Editing a minibinder against serine O-acetyltransferase

The starting design was a 79-residue minibinder with three helices, all in contact with its target, a bacterial serine O-acetyltransferase. Every structure and binding effect described here was computed, not measured.

Target sequence: MYRIGKAFSFIPIVGIPIRYLFEYLIRILFSSDISLKSTIQGGLRFEHGHDIVIGADVFIGNNCKIFNGVTIGNKDPLLSSLGNQPKIGNNAILSTGSKILGNINIGNNVIVGANSVVLIDIPDNKKAVGIPCRILD

Starting design: PSRMIRMSMRMIRMLERMLEEVKKEKEEDPSEELDKIEKGLTFMIRVLRKGKKVLEESGESDEGQDEAREIMVNAAPSL

The binder's first two helices lay against a hydrophobic, helical part of the target. In helix 1, M4, M7, M11 and M18 formed a stripe of methionines running from target F30 to I13, while helix 2 met target I18, L21 and F22. Helix 3 reached from this patch to the target's strand, R45 to E47, and hydrogen-bonded to the backbone in and around it.

1. M44F put an aromatic ring in helix 2, where the methionine had rested against target L21 and F22. The modelled interface deteriorated sharply. The binder could no longer be placed reliably, perhaps because there was too little room for a rigid ring.

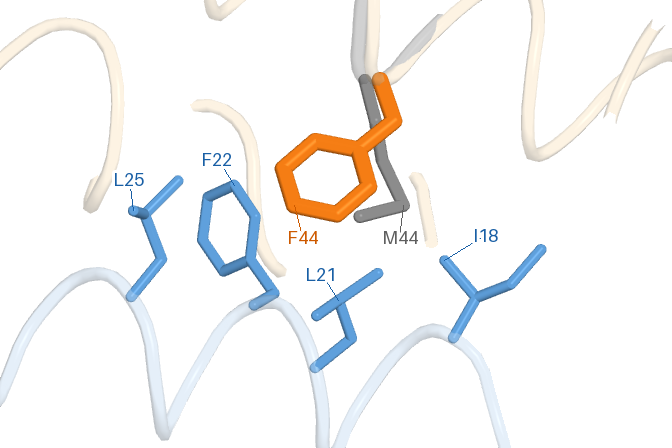
M44F beside target I18, L21, F22 and L25, with the old side chain in gray, the new one in orange and the target's residues in blue. Throughout, dashed lines are the polar contacts of just the one model drawn; the text counts only contacts that most of the models share.

2. E25Y replaced a helix 1 glutamate that had no lasting contact with the target. Computed binding stayed about the same, and the edit was not kept. The tyrosine did reach target F10, but an extra contact at the edge of the interface apparently counted for little.

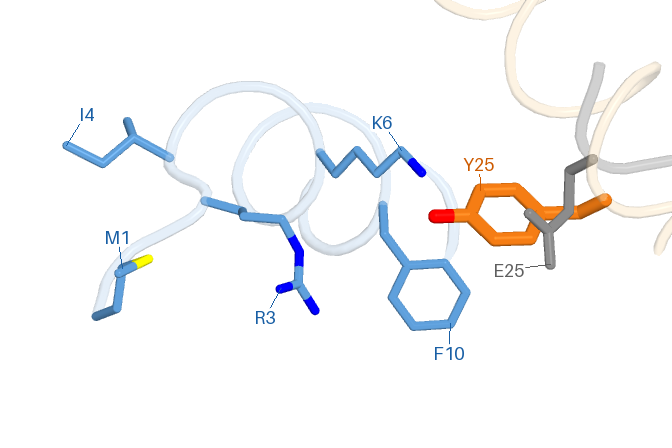
E25Y with target R3, K6 and F10.

3. R69K/E70I changed two neighbors in helix 3. The arginine had touched target F30, F46 and G49 and hydrogen-bonded to the backbone of G49; the glutamate had touched target R45 and F46 and bonded to the backbone of F46. The calculation strongly disfavored the pair. No dependable binding arrangement emerged, possibly because those hydrogen bonds were disturbed, though neither edit could be blamed alone.

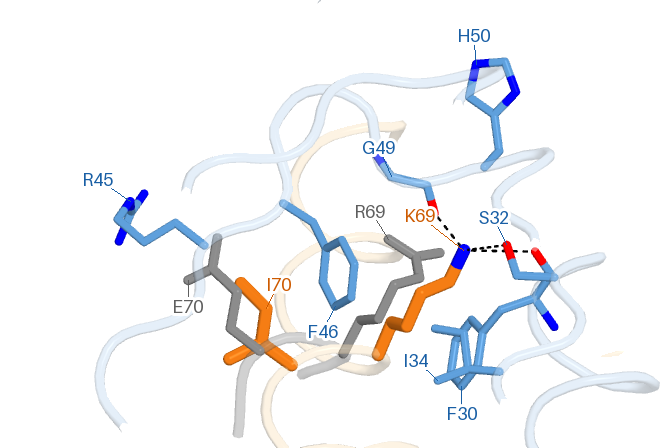
R69K/E70I near target F30, R45, F46 and G49.

4. M4V/K24I altered helix 1, where M4 had leaned on target F30 and K24 had no regular partner. The result was expected to be a weaker binder. The valine only grazed target L29, the isoleucine only grazed target R3, and binder M18 lost target L21. Valine was plausibly too short to cover target F30, but the edits were not tested separately.

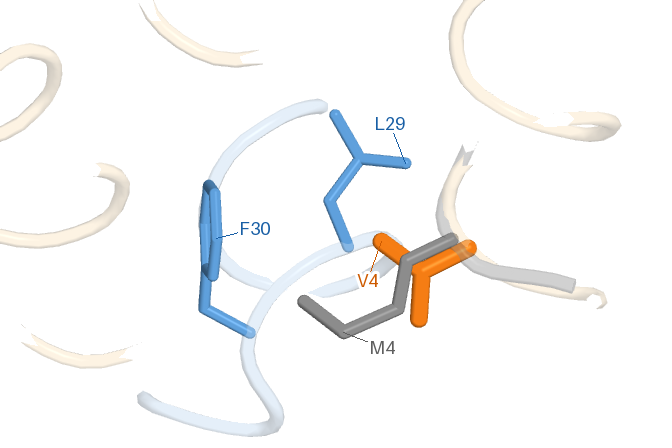
M4V beside target L29 and F30.

5. L15P swapped a leucine midway along helix 1, in light contact with target L21 and L25, for proline. Computed binding went down steeply, and the binder's position became uncertain. Proline lacks the backbone NH needed for a helical hydrogen bond, so it probably distorted the helix carrying the methionine stripe.

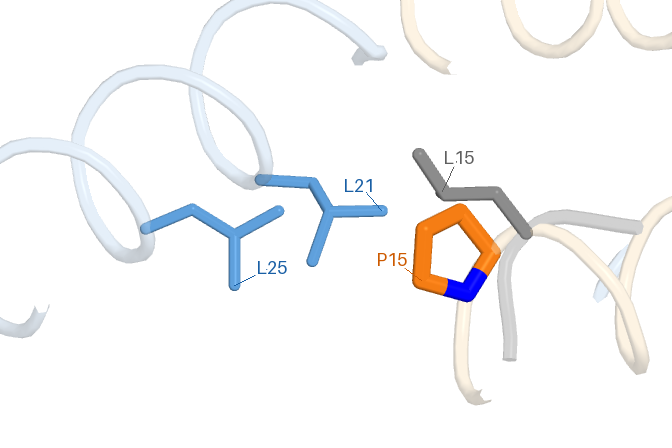
L15P beside target L21 and L25.

6. T42I/R69L changed a helix 2 threonine with no consistent target contact, along with the arginine that met target F30 and F46 and hydrogen-bonded to target G49. The modelled interface improved greatly, making this the best design so far. The leucine kept those three neighbors without the hydrogen bond, while I42 remained uninvolved. Binder L15 and L48 gained contacts with target L21 and L25, respectively, and binder V73 lost target I34. Leucine probably suited the aromatic surroundings better than a charge, which is costly to bury, although T42I may also have contributed.

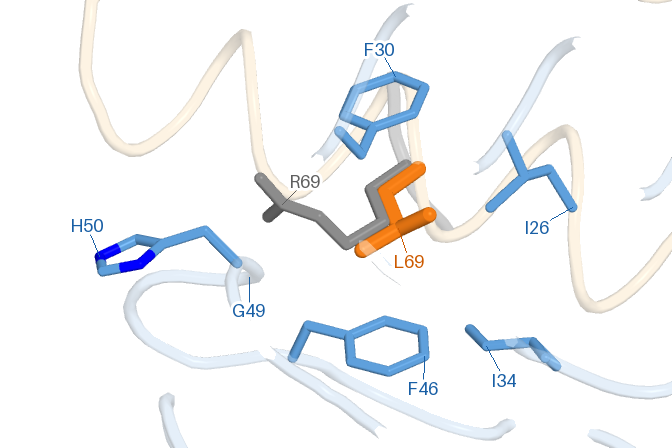
R69L among target I26, F30, F46 and G49.

7. I37L rearranged a helix 2 side chain that had just brushed target I18. Predicted binding was essentially unchanged, so isoleucine stayed. Leucine made fuller contact with target I18, seemingly too small a difference to matter.

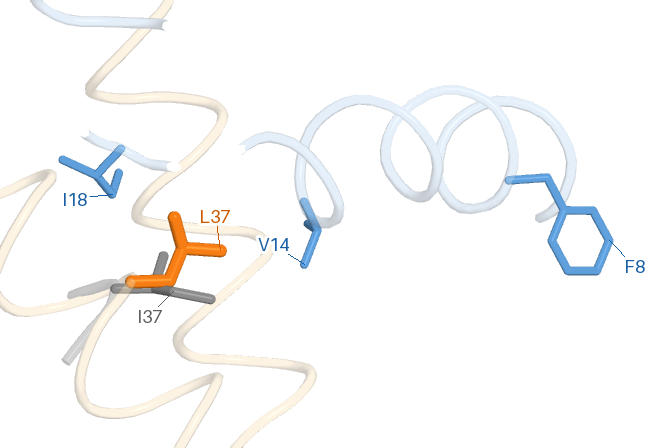
I37L with target F8, V14 and I18.

8. V73S put a small polar residue in helix 3, where valine had sat against target F46. This was computed to be highly unfavorable. Serine still touched target F46, but binder E70 lost its salt bridge to target R45, and binder L48 and A76 lost target L25 and F22, respectively. Binder L79 gained target L36. The valine's nonpolar bulk had likely helped seat the whole helix.

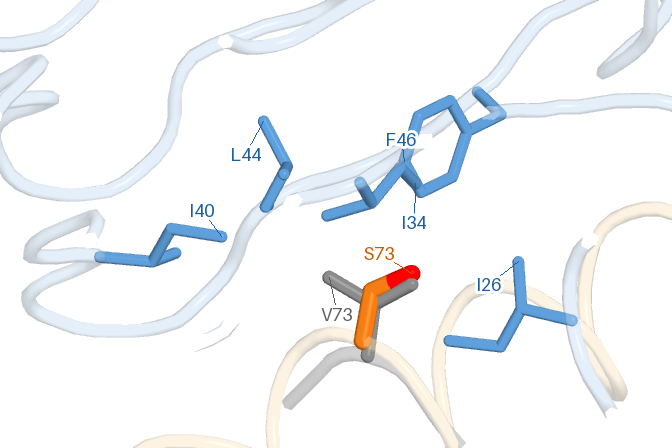
V73S among target I26, I34, L44 and F46.

9. M44A trimmed the helix 2 methionine, by then touching target I18, L21 and F22, to a methyl group. Computed binding went up, and the edit joined T42I/R69L in the best design so far. Alanine still met target I18 and F22. Binder M4, L48 and L69 gained target L29, F22 and I26, respectively, and binder D66 was no longer close to the like-charged target E47, though binder A68 and A76 each lost a contact. Together with M44F, this suggested that a small residue here let the surfaces settle together.

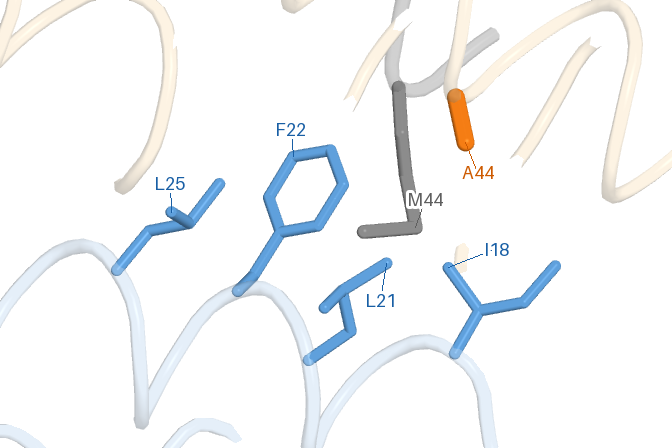
M44A facing target I18, L21, F22 and L25.

10. L69F enlarged the helix 3 leucine nestled among target I26, F30, F46 and G49. The design was expected to be a much weaker binder. The ring reached target S32 and I34 but lost I26, and among other rearrangements, binder L48 left target F22. The site seemed to need leucine's size and shape as well as its hydrophobicity.

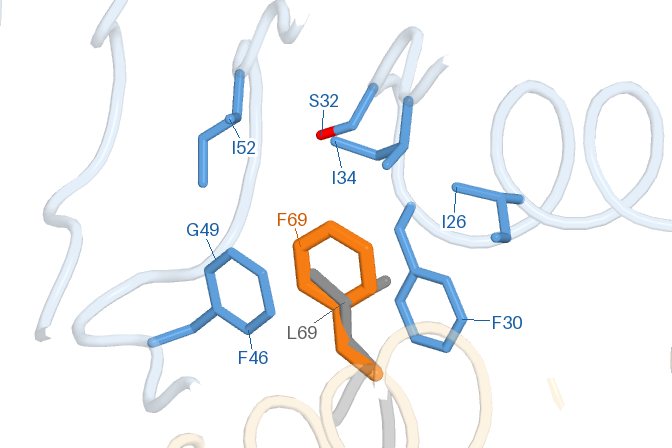
L69F among target I26, F30, S32, I34 and F46.

11. G40W placed tryptophan in helix 2, where glycine had made only glancing contact with target I18. The calculation disfavored it. The ring lay against target I18, while binder V22 lost target F8. The added bulk may have hindered the fit of the neighboring helix.

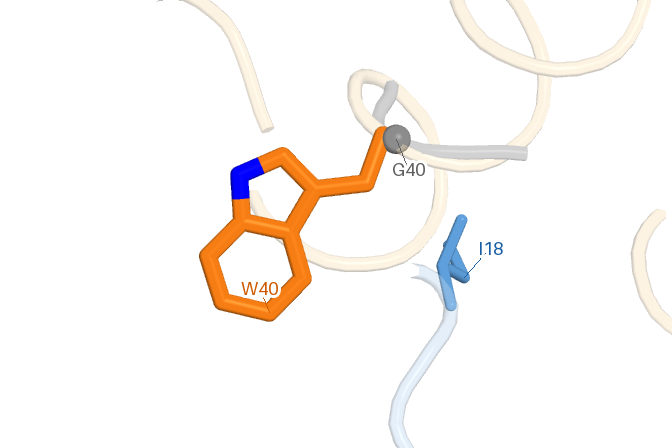
G40W next to target I18.

12. K24R/I37G exchanged a helix 1 lysine that had no stable target partner and removed the helix 2 side chain then resting on target I13. The modelled interface was about as good as before, and the pair was not carried forward. Neither new residue held a target contact, which suggested that the one made by I37 was dispensable.

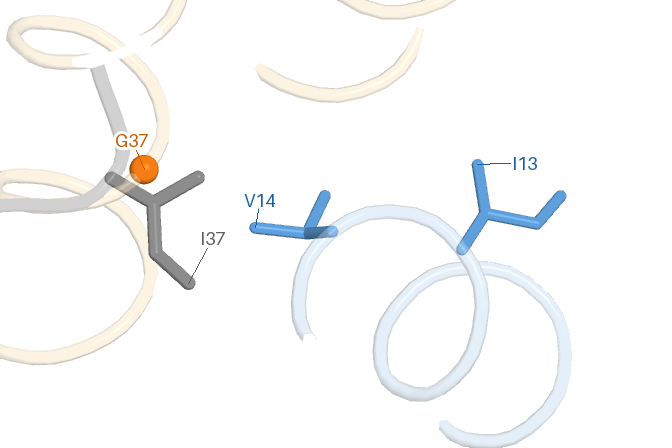
I37G near target I13 and V14.

13. D66L/L69Y changed two helix 3 residues. The aspartate had touched target F46 and E47 and hydrogen-bonded to the backbone of target H48 and G49, while the leucine had met target I26, F30, F46 and G49. Computed binding fell sharply, with no trustworthy placement of the binder. A leucine side chain cannot make aspartate's hydrogen bonds, and tyrosine may have fitted as poorly as phenylalanine, so either edit could have been responsible.

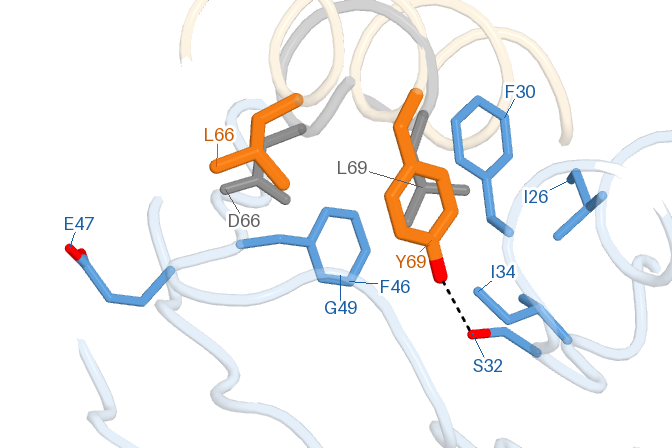
D66L/L69Y with target F30, F46, E47 and G49.

14. E70D shortened the helix 3 glutamate that lay against target R45 and F46 and bonded to the latter's backbone. The calculation was indifferent, and glutamate was retained. Aspartate kept the hydrogen bond and the contact with target R45, though it no longer packed against F46, and binder D66 again came near target E47. Preserving the backbone bond may have mattered more than side-chain length.

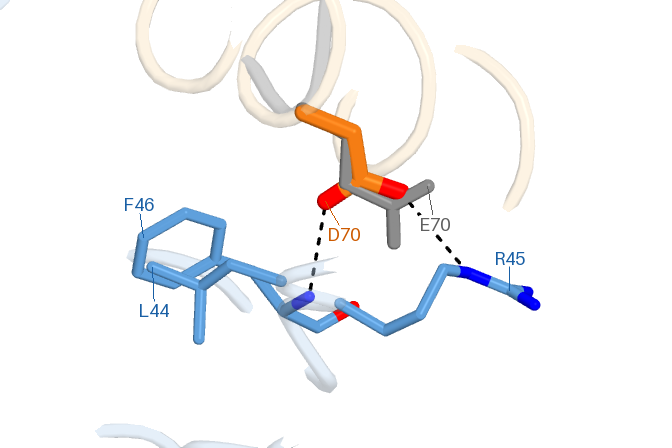
E70D beside target L44, R45 and F46.

15. L15I moved the branch point of a helix 1 side chain that was only skimming target L21. The edit was computed to be favorable and became part of the best design so far. Isoleucine sat more fully against target L21, while binder V22 lost target F8. Its shape probably fitted this spot better and, unlike proline, left the helix intact.

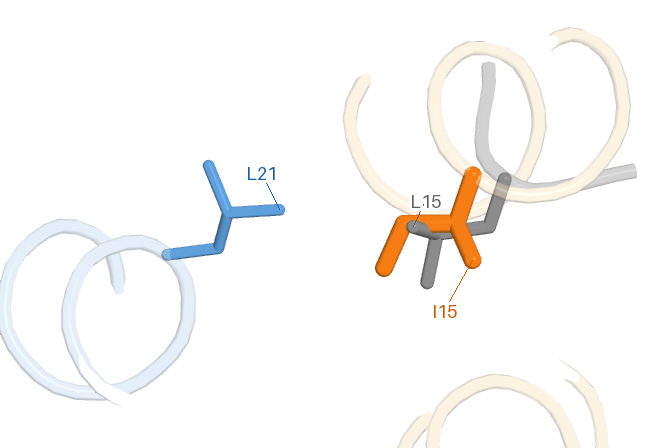
L15I next to target L21.

16. P77M replaced a proline near the end of helix 3 that had faint contact with target I40. The modelled interface deteriorated. Methionine reached target L36 and I40, but the binder shifted. Helices 2 and 3 gained contacts, whereas binder R3 lost its hydrogen bond to the backbone of target I28, and binder M4 and M11 lost target L29 and L21, respectively. The gains apparently came at the expense of helix 1.

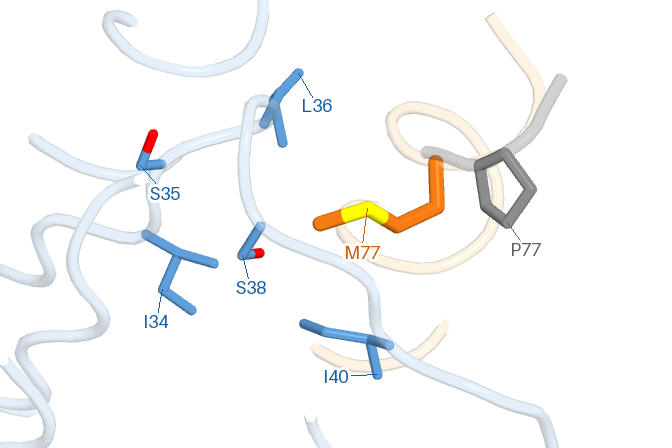
P77M near target I34, L36 and I40.

17. I37L was tried again, now with A44 and I15 in the binder and the isoleucine touching target I13. Computed binding hardly moved, and the edit was left out. Leucine simply took over the same contact, consistent with a tolerant position.

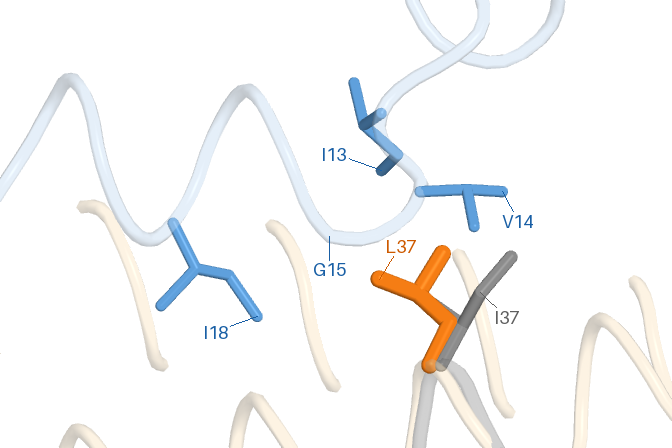
I37L with target I13, V14 and I18.

18. M11L put a branched side chain in helix 1, where methionine had spanned target L21 and L25. This was computed to be unfavorable. Leucine kept both contacts, but binder I15 lost target L21 and binder M18 lost target I13. The more flexible methionine may have let the rest of the helix lie closer.

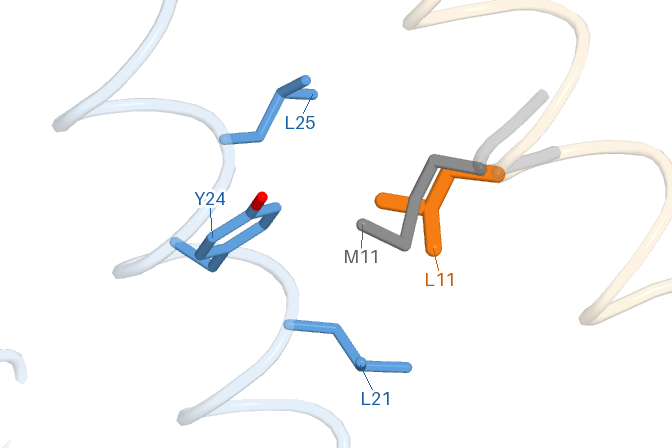
M11L facing target L21, Y24 and L25.

19. M4Y introduced tyrosine near the start of helix 1, where methionine had covered target L29 and F30. Computed binding went down by a wide margin. Tyrosine touched target L29 and hydrogen-bonded to its backbone, but gave up target F30. Binder R3 also lost its bond to target I28, and binder M11 lost target L21. As with valine, losing the fit against target F30 was a likely cause.

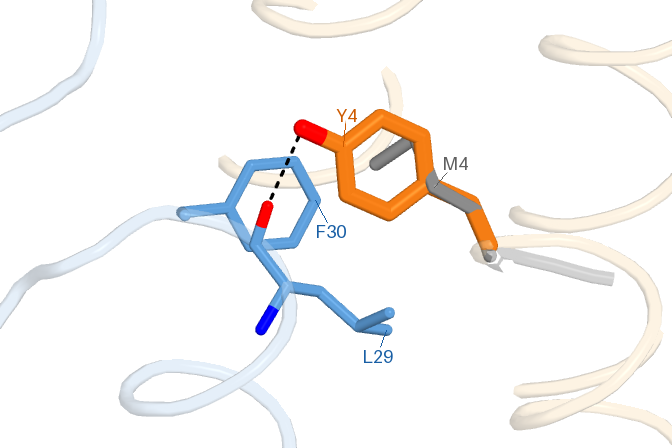
M4Y beside target L29 and F30.

The best design overall came from trial 15 and carried L15I/T42I/M44A/R69L. It was expected to be a much stronger binder than the starting design, and its interface was predicted with confidence.

Final design: PSRMIRMSMRMIRMIERMLEEVKKEKEEDPSEELDKIEKGLIFAIRVLRKGKKVLEESGESDEGQDEALEIMVNAAPSL

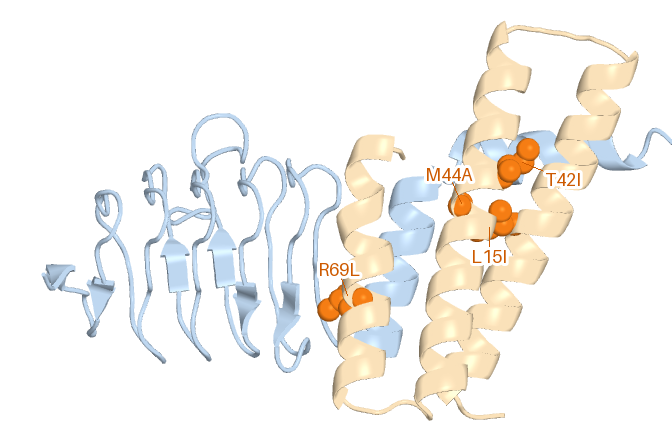
The whole final complex, with the target in pale blue, the binder in pale orange and the side chains that differ from the start as orange spheres.

Against the target's helices, the predictions favored a closely fitted hydrophobic surface. On binder helix 1, that meant flexible methionines at position 4, over target L29 and F30, and position 11, over target L21 and L25, with isoleucine at 15. On helix 2, it meant a small residue at 44, which joined binder V47 and L48 around target F22. Binder positions 25 and 37 tolerated the changes tried, and the value of I42 was never isolated.

Near the target's strand, the predictions favored aliphatic side chains against target F46, with leucine at binder position 69 and valine at 73. Around them, the polar binder residues D66, E70 and N74 hydrogen-bonded to the target's backbone. Aspartate served about equally at 70, while D66 was changed only in a pair and N74 not at all.

The changes to avoid in the binder, as computed, were aromatic rings at 4, 40, 44 and 69, proline in the middle of helix 1, leucine at 11, serine at 73 and methionine at 77. Several of these added a contact while costing others elsewhere, so the predictions appeared to reward side chains that let all three helices sit against the target together.